The target, a thioredoxin domain-containing protein from lampreys (Petromyzontidae): VTFYFSSQSDFDEIKGCAGSRLIILFFTAKWCGPCQQIKEPYHTMAEKEEYNAVFCEVDVDEAADLLSSFGINCMPTFVFFKDGIQLEKLEGGSQGNLRKRIEKYE

The starting antibody Fv: VH: QVQLQQPGAEVVKPGASVRLSCKASGYLFRFSHYNWVKQRPGQGLEWIGNIYPKNGKTNHNEKFKSKATLTADTSSSTAYMQLSSLTSDDSAVYYCARSSYKIYYFRYWGQGTTLTVSS VL: DVQMTQSPASLSVSVGETVTITCRASENIDNKVAWYQQKQGKSPQLLVYAAKYLGAGVPSRFSGSGSGTQYSLKINSLQSEDFGSYYCQHYSSTPVTFGSGTKLEIK

Co-folded model of the target and the binder:
């Protein structure tokens, strides 16, 4: 499954619960065509349970403070965290690039 | 590993109320929808409603709005459904199921609780 | 409310055959369709979501297809473990609703 959140306190709770798992933040919007195209591939990765990762979603229209704090400038953007450390910010909707980063960091 | 634990059976009398439980294991209980599904013997599946524990908001199938009350206890990671004014029509298997926020297909299902309403 | 009309109600087929089960939605549901398998006395198990994506651990002999109002679940080369009931479900809006089910009996 995927986990939706909209506030820094939500993200802090997720970080506290994830343990050593990779956390993936999918910054998305309903009006973003490329976001909608990668949405189902993203859910598929989350549903297959083949990755040691927590799959999260952030709707940019409902989370303005998070956009600012993460410096999100385009959609979609994927942010990768592990052990409280931001590993990478990946811009764009390439399923191949997303998969490579998940495999690299998990 | 079992993700949702439900009691196997409950036997209750007509007119009573019962509270069915669904204990979640795993992480991030507050950030998923917990759904309830009814199945009478030899019958299909009916969605009753769900709850999002983070904010306590519920959605109900109108058919069950007066019958079922949905709650969640984050300290015990448990979702509850209370069924009121029980009749024989309420005898069924009740499943809980975990879904993503606002995306209501069900990856994880409990084992189901068989509710028998008998006089 | 969106209604899901599922057919057939039952099938009796042999191991190795190919089966197709269909669902028709009362309105466009934009591929927001899931399929479940339920074996006797067990809880449902997710097979397909978003019309065509397989759930975790689901064998590749299962496939989903369709768009708009018409959707199908296909099972290629049936195995003896495939018997049971199959349900479609829309999740385009609330209430989410299920088809009436298809009982698959292995001959």

The site combines the target's N-terminal stretch, Val1 to Phe5, with helical surfaces around Asp10 to Cys17 and Lys39 to Lys48. H: and L: mark the binder's heavy and light chains, each numbered sequentially, and target residues have no prefix. All structures and effects on binding here are computed, not measured.

## Candidate 1

H:Tyr27, in CDR-H1, packs against Phe3, Arg21 and Val54. What is the predicted outcome of H:Tyr27Arg?

A reduction. The arginine has no reliable modelled placement, so contacts cannot explain the result. Plausibly, a positive charge suits neither the hydrophobic residues nor Arg21.

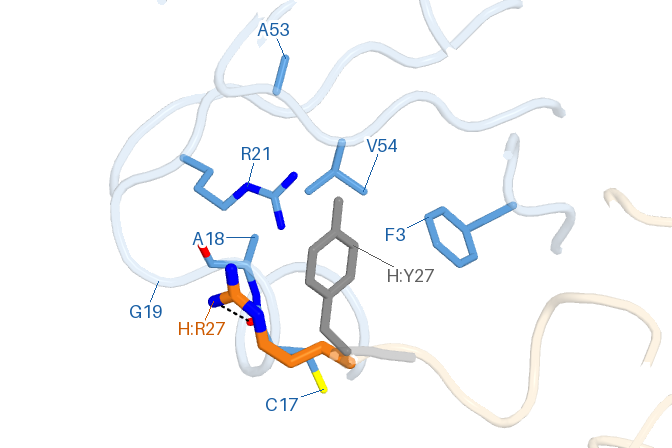
H:Tyr27Arg near Phe3, Arg21 and Val54, with the old side chain gray, the new one orange and target residues blue. Dashes in these pictures mark polar contacts in a single prediction; some don't hold up in repeat predictions, and the text doesn't count them.

## Candidate 2

H:Tyr105, in CDR-H3, hydrogen-bonds to Glu47. Could you tell me whether H:Tyr105Arg improves predicted affinity?

Yes, it improves. Arginine forms salt bridges with Glu40 and Glu47 and a hydrogen bond to His43, its long, positive side chain apparently suiting this acidic helix face. This becomes the working design.

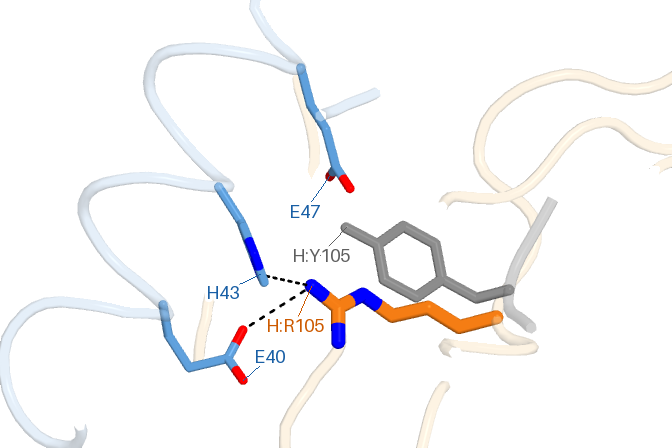
H:Tyr105Arg with Glu40, His43 and Glu47.

## Candidate 3

In CDR-L2, L:Leu54 makes no steady contact and L:Ala56 rests against Lys48. Would you expect L:Leu54Phe with L:Ala56Val to improve, impair or maintain binding?

The pair likely maintains it. Phenylalanine stays off the target and valine still meets Lys48, so the added bulk seems to buy little. Neither edit is kept.

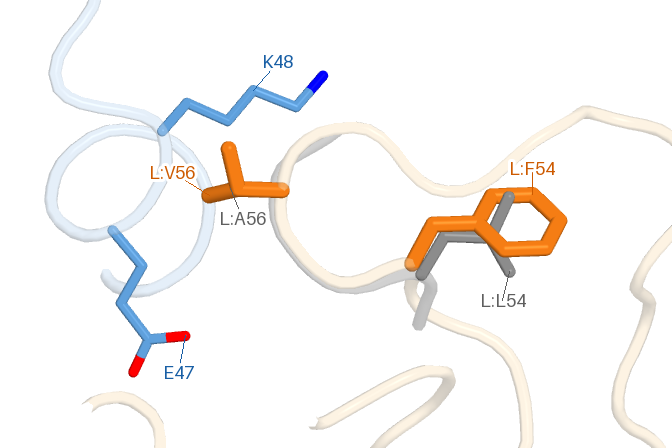
L:Leu54Phe and L:Ala56Val, with Glu47 and Lys48.

## Candidate 4

H:Arg105 links Glu40, His43 and Glu47. How would H:Arg105Leu change engagement with the target?

Predicted engagement weakens sharply. Leucine makes no steady contact, and L:Tyr53 slips off Glu40. A shorter, nonpolar side chain presumably has nothing to offer the glutamates.

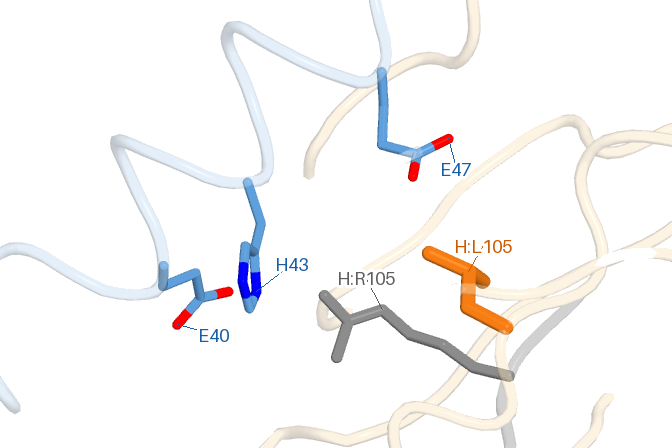
H:Arg105Leu with Glu40, His43 and Glu47.

## Candidate 5

H:Ser32, in CDR-H1, grazes Val1 and Phe3, while L:Ala50, in CDR-L2, packs against Glu40. What impact do H:Ser32Pro and L:Ala50Arg have on binding strength?

Predicted strength falls steeply, and neither residue can be placed reliably. Proline might distort its loop, or arginine might crowd the interface, but their effects cannot be separated.

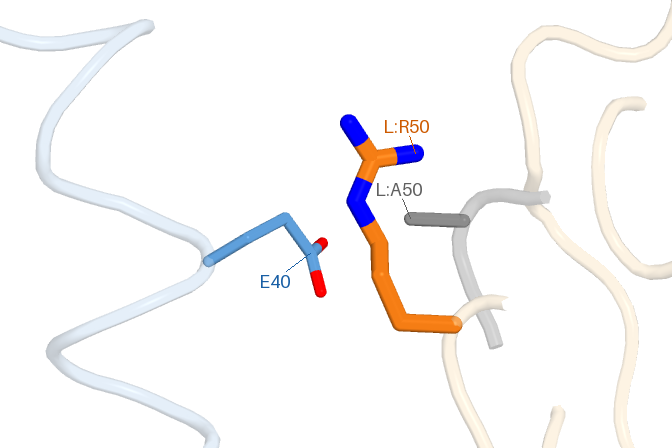
L:Ala50Arg with Glu40.

## Candidate 6

L:Tyr53, in CDR-L2, also lies against Glu40. What is the binding outcome of L:Tyr53Gly?

No meaningful shift is predicted. The contact disappears, while H:Arg30 gains a salt bridge to Asp10 and H:Phe31 reaches Tyr4 and Phe5. The ring may contribute little, or these gains may compensate. The working design keeps tyrosine.

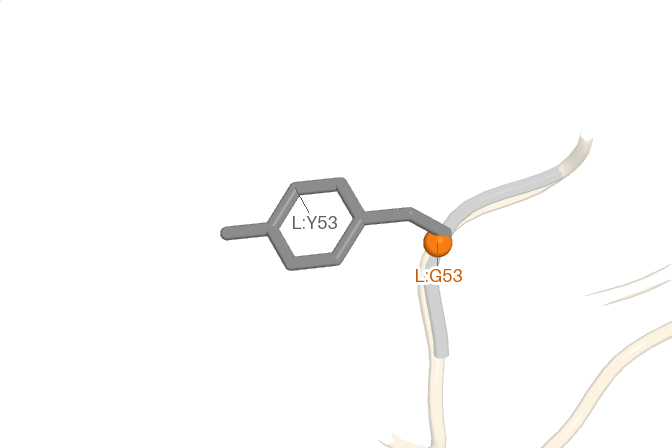
L:Tyr53Gly, with the old binder laid onto the new pose and no target residue near enough to draw.

## Candidate 7

H:Ile103, in CDR-H3, only brushes His43. Does H:Ile103Glu improve affinity?

Yes, predicted affinity rises. Glutamate packs against His43 and forms a salt bridge with Lys39, which probably explains the gain, although L:Lys32 now sits near that same positive charge. The edit joins the working design.

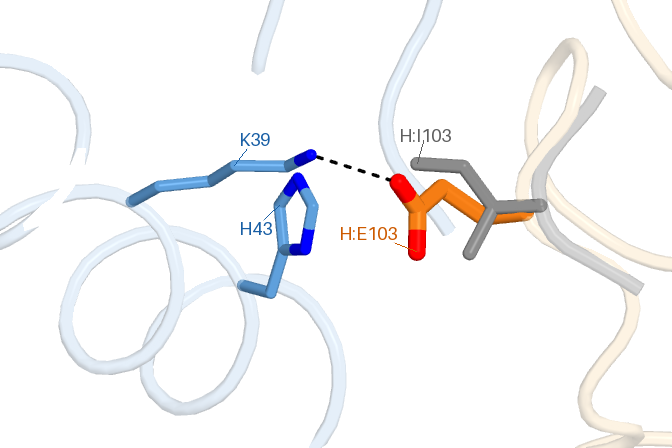
H:Ile103Glu with Lys39 and His43.

## Candidate 8

H:Arg105 still binds Glu40, His43 and Glu47. Is H:Arg105Phe likely to improve, impair or maintain binding?

It likely impairs binding severely. Phenylalanine finds no steady partner. As with leucine, hydrophobic bulk appears unable to replace charge and hydrogen bonding.

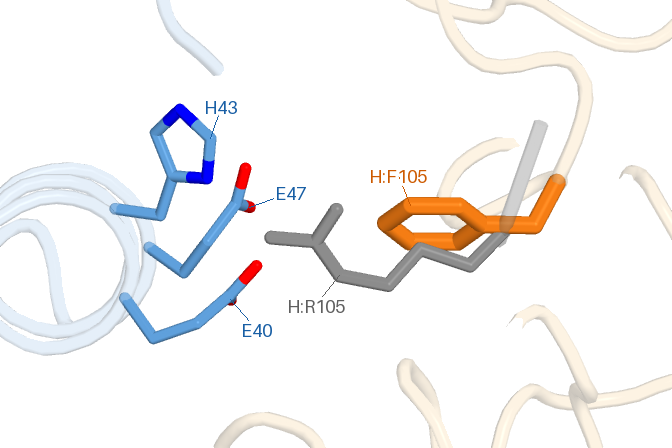
H:Arg105Phe with Glu40, His43 and Glu47.

## Candidate 9

H:Tyr101, in CDR-H3, packs against Tyr4, and L:Lys32, in CDR-L1, lies near Lys39. How would H:Tyr101Ser with L:Lys32Tyr change engagement?

Modelled engagement strengthens, and both edits are carried forward. Serine hardly reaches Tyr4, but neighboring H:Lys102 now packs there and forms a salt bridge with Glu62. L:Tyr32 hydrogen-bonds to Lys39. Relieved repulsion and a rearranged loop could each help, so neither edit alone gets the credit.

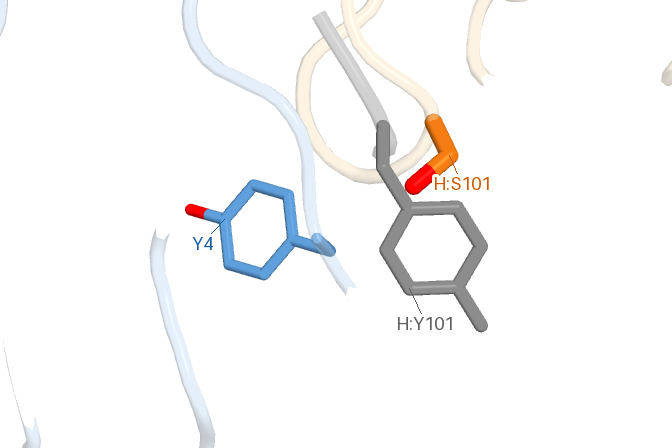
H:Tyr101Ser with Tyr4.

## Candidate 10

H:His33, in CDR-H1, has no steady target contact. What impact does H:His33Thr have on binding strength?

Predicted strength increases, and the working design takes the edit. Threonine makes no steady contact either, though H:Lys54 regains packing against Asp10. The effect may be indirect, and the contacts do not settle its cause.

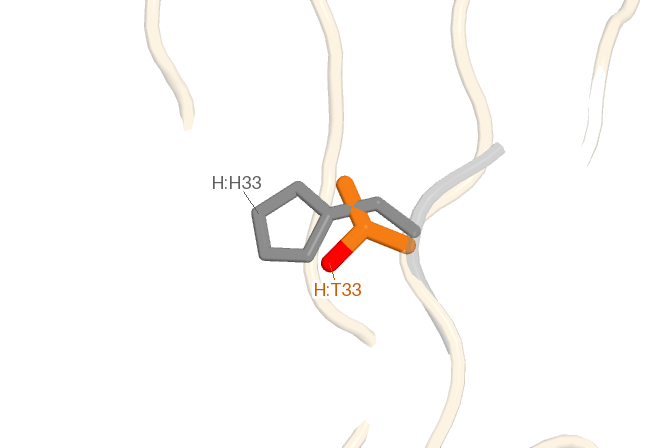
H:His33Thr, with no target residue near enough to draw.

## Candidate 11

The framework residue L:Tyr49 packs against His43 and hydrogen-bonds to Thr44 and the Glu40 backbone. What is the outcome of L:Tyr49Ala?

No meaningful shift in predicted binding. Alanine loses all these contacts, while H:Arg105 trades its His43 bond for a salt bridge to Glu40, perhaps compensating. A well-connected residue can thus be dispensable, though the working design retains it.

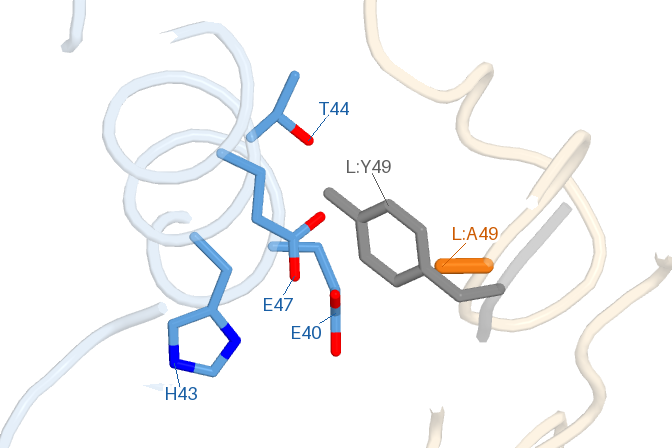
L:Tyr49Ala with Glu40, His43, Thr44 and Glu47.

## Candidate 12

In CDR-H3, H:Ser99 grazes Val1, and H:Ser100 grazes Val1 and Thr2. Can you tell whether H:Ser99Gln with H:Ser100Glu improves affinity?

No, predicted affinity drops heavily. Glutamine still only skims Val1. Glutamate hydrogen-bonds to Thr2 and packs against Val1, Thr2 and His43, but approaches Glu47. Repulsion may outweigh those new contacts, though either edit could be responsible.

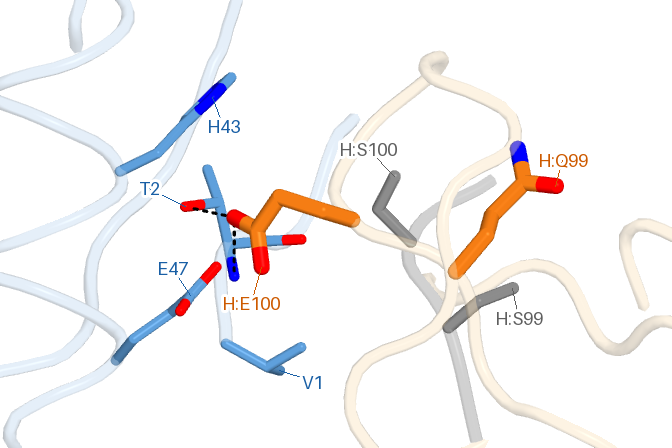
H:Ser99Gln and H:Ser100Glu with Val1, Thr2, His43 and Glu47.

## Candidate 13

L:Tyr32 hydrogen-bonds to Lys39. Would you expect L:Tyr32Gln to improve, impair or maintain binding?

It likely maintains binding. Glutamine makes no steady contact, while H:Glu103 picks up Tyr4. Being uncharged near Lys39 may matter more here than the hydrogen bond. Tyrosine stays.

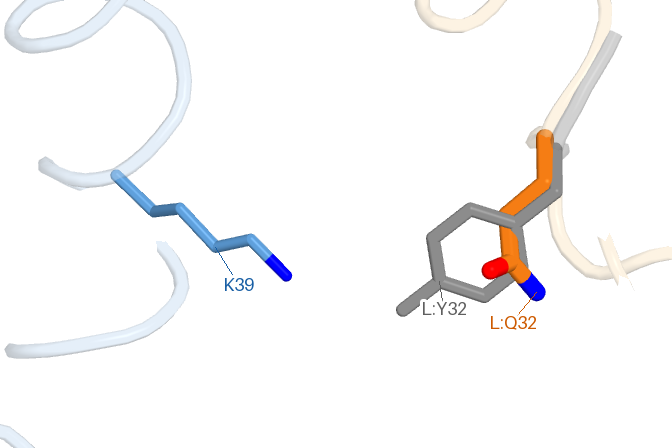
L:Tyr32Gln with Lys39.

## Candidate 14

H:Arg105 now engages His43 and Glu47, and L:Ala56 touches Lys48. How would H:Arg105Tyr with L:Ala56Trp change engagement?

Predicted engagement weakens. Tryptophan spreads over Glu47, Lys48 and Glu50, but tyrosine only brushes His43 and Glu47. The lost salt bridge is the likelier cause, given the earlier edits at H:105, although tryptophan is not tested alone.

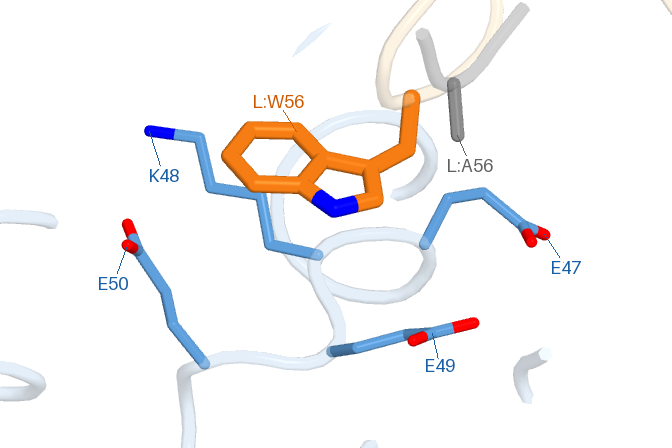
L:Ala56Trp with Glu47, Lys48, Glu49 and Glu50.

## Candidate 15

H:Lys54, in CDR-H2, packs against Asp10 and forms a salt bridge with it. What impact does H:Lys54Val have?

Predicted binding strength decreases. Valine scarcely reaches Asp10, and H:Tyr27 loses its packing on Phe3. H:Arg30 picks up a salt bridge to Asp10, but this apparently cannot replace the lysine.

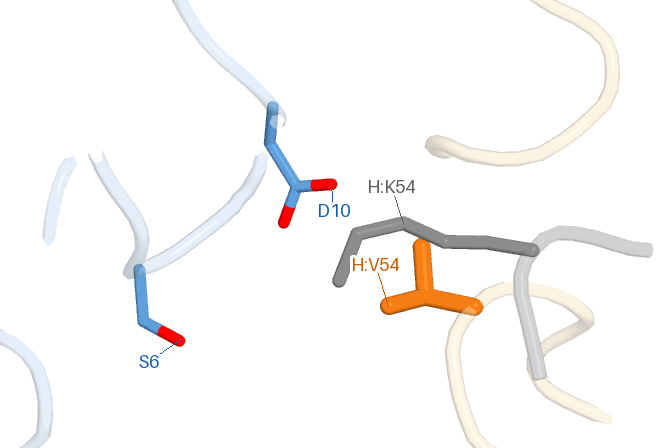
H:Lys54Val with Ser6 and Asp10.

## Candidate 16

H:Phe31, in CDR-H1, covers Phe3, Asp10, Glu13 and Ile14, while H:Glu103 pairs with Lys39. What is the outcome of H:Phe31Leu with H:Glu103Arg?

A large predicted reduction. Leucine retains only Ile14, and arginine puts a positive charge beside Lys39. Lost packing and repulsion are both plausible causes, in unknown shares.

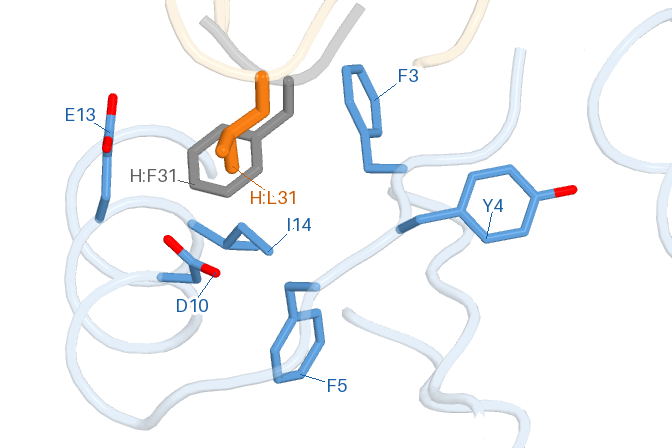
H:Phe31Leu with Phe3, Asp10, Glu13 and Ile14.

## Candidate 17

H:Ser99 makes only glancing contact with Val1. Does H:Ser99Pro improve affinity?

No, predicted affinity falls sharply. Proline touches Val1 just as lightly, while H:Arg107 loses its packing on Glu47 and L:Tyr49 its packing on His43. Both candidates that replace this serine fare much worse, suggesting that it helps shape CDR-H3.

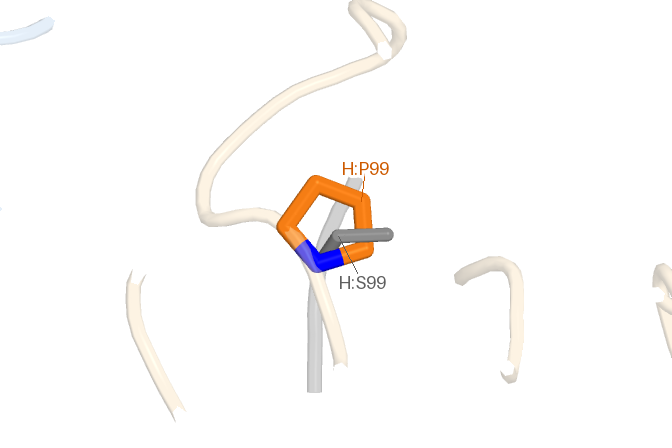
H:Ser99Pro, with no target residue near enough to draw.

## The resulting design

The best design carries H:His33Thr, H:Tyr101Ser, H:Ile103Glu, H:Tyr105Arg and L:Lys32Tyr. It is predicted to bind far better than the start, with a confidently modelled interface.

Its sequence: VH: QVQLQQPGAEVVKPGASVRLSCKASGYLFRFSTYNWVKQRPGQGLEWIGNIYPKNGKTNHNEKFKSKATLTADTSSSTAYMQLSSLTSDDSAVYYCARSSSKEYRFRYWGQGTTLTVSS VL: DVQMTQSPASLSVSVGETVTITCRASENIDNYVAWYQQKQGKSPQLLVYAAKYLGAGVPSRFSGSGSGTQYSLKINSLQSEDFGSYYCQHYSSTPVTFGSGTKLEIK

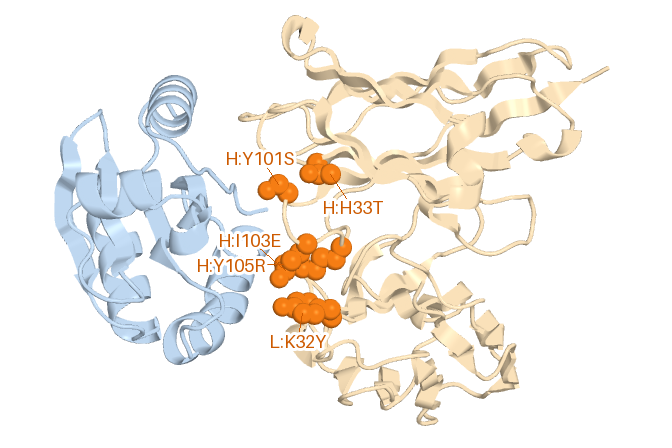
The final complex, with the target pale blue, the binder pale orange and the changed side chains as orange spheres.

The predictions favor a binder that matches this target's charges locally: arginine at H:105 for Glu47 and its neighbors, glutamate at H:103 for Lys39, and lysine at H:54 for Asp10. They also favor keeping the aromatic H:Tyr27 and H:Phe31 around Phe3, though the phenylalanine is never changed alone. Away from the main contacts, they prefer threonine at H:33 and serine at H:99. Serine at H:101 and an uncharged L:32 are favored as a pair, while the rings at L:49 and L:53 each appear dispensable.

The predictions argue against nonpolar side chains at H:105, arginine at H:27 and proline at H:99. More tentatively, since the evidence comes from paired edits, they discourage positive charge beside Lys39 and negative charge beside Glu47.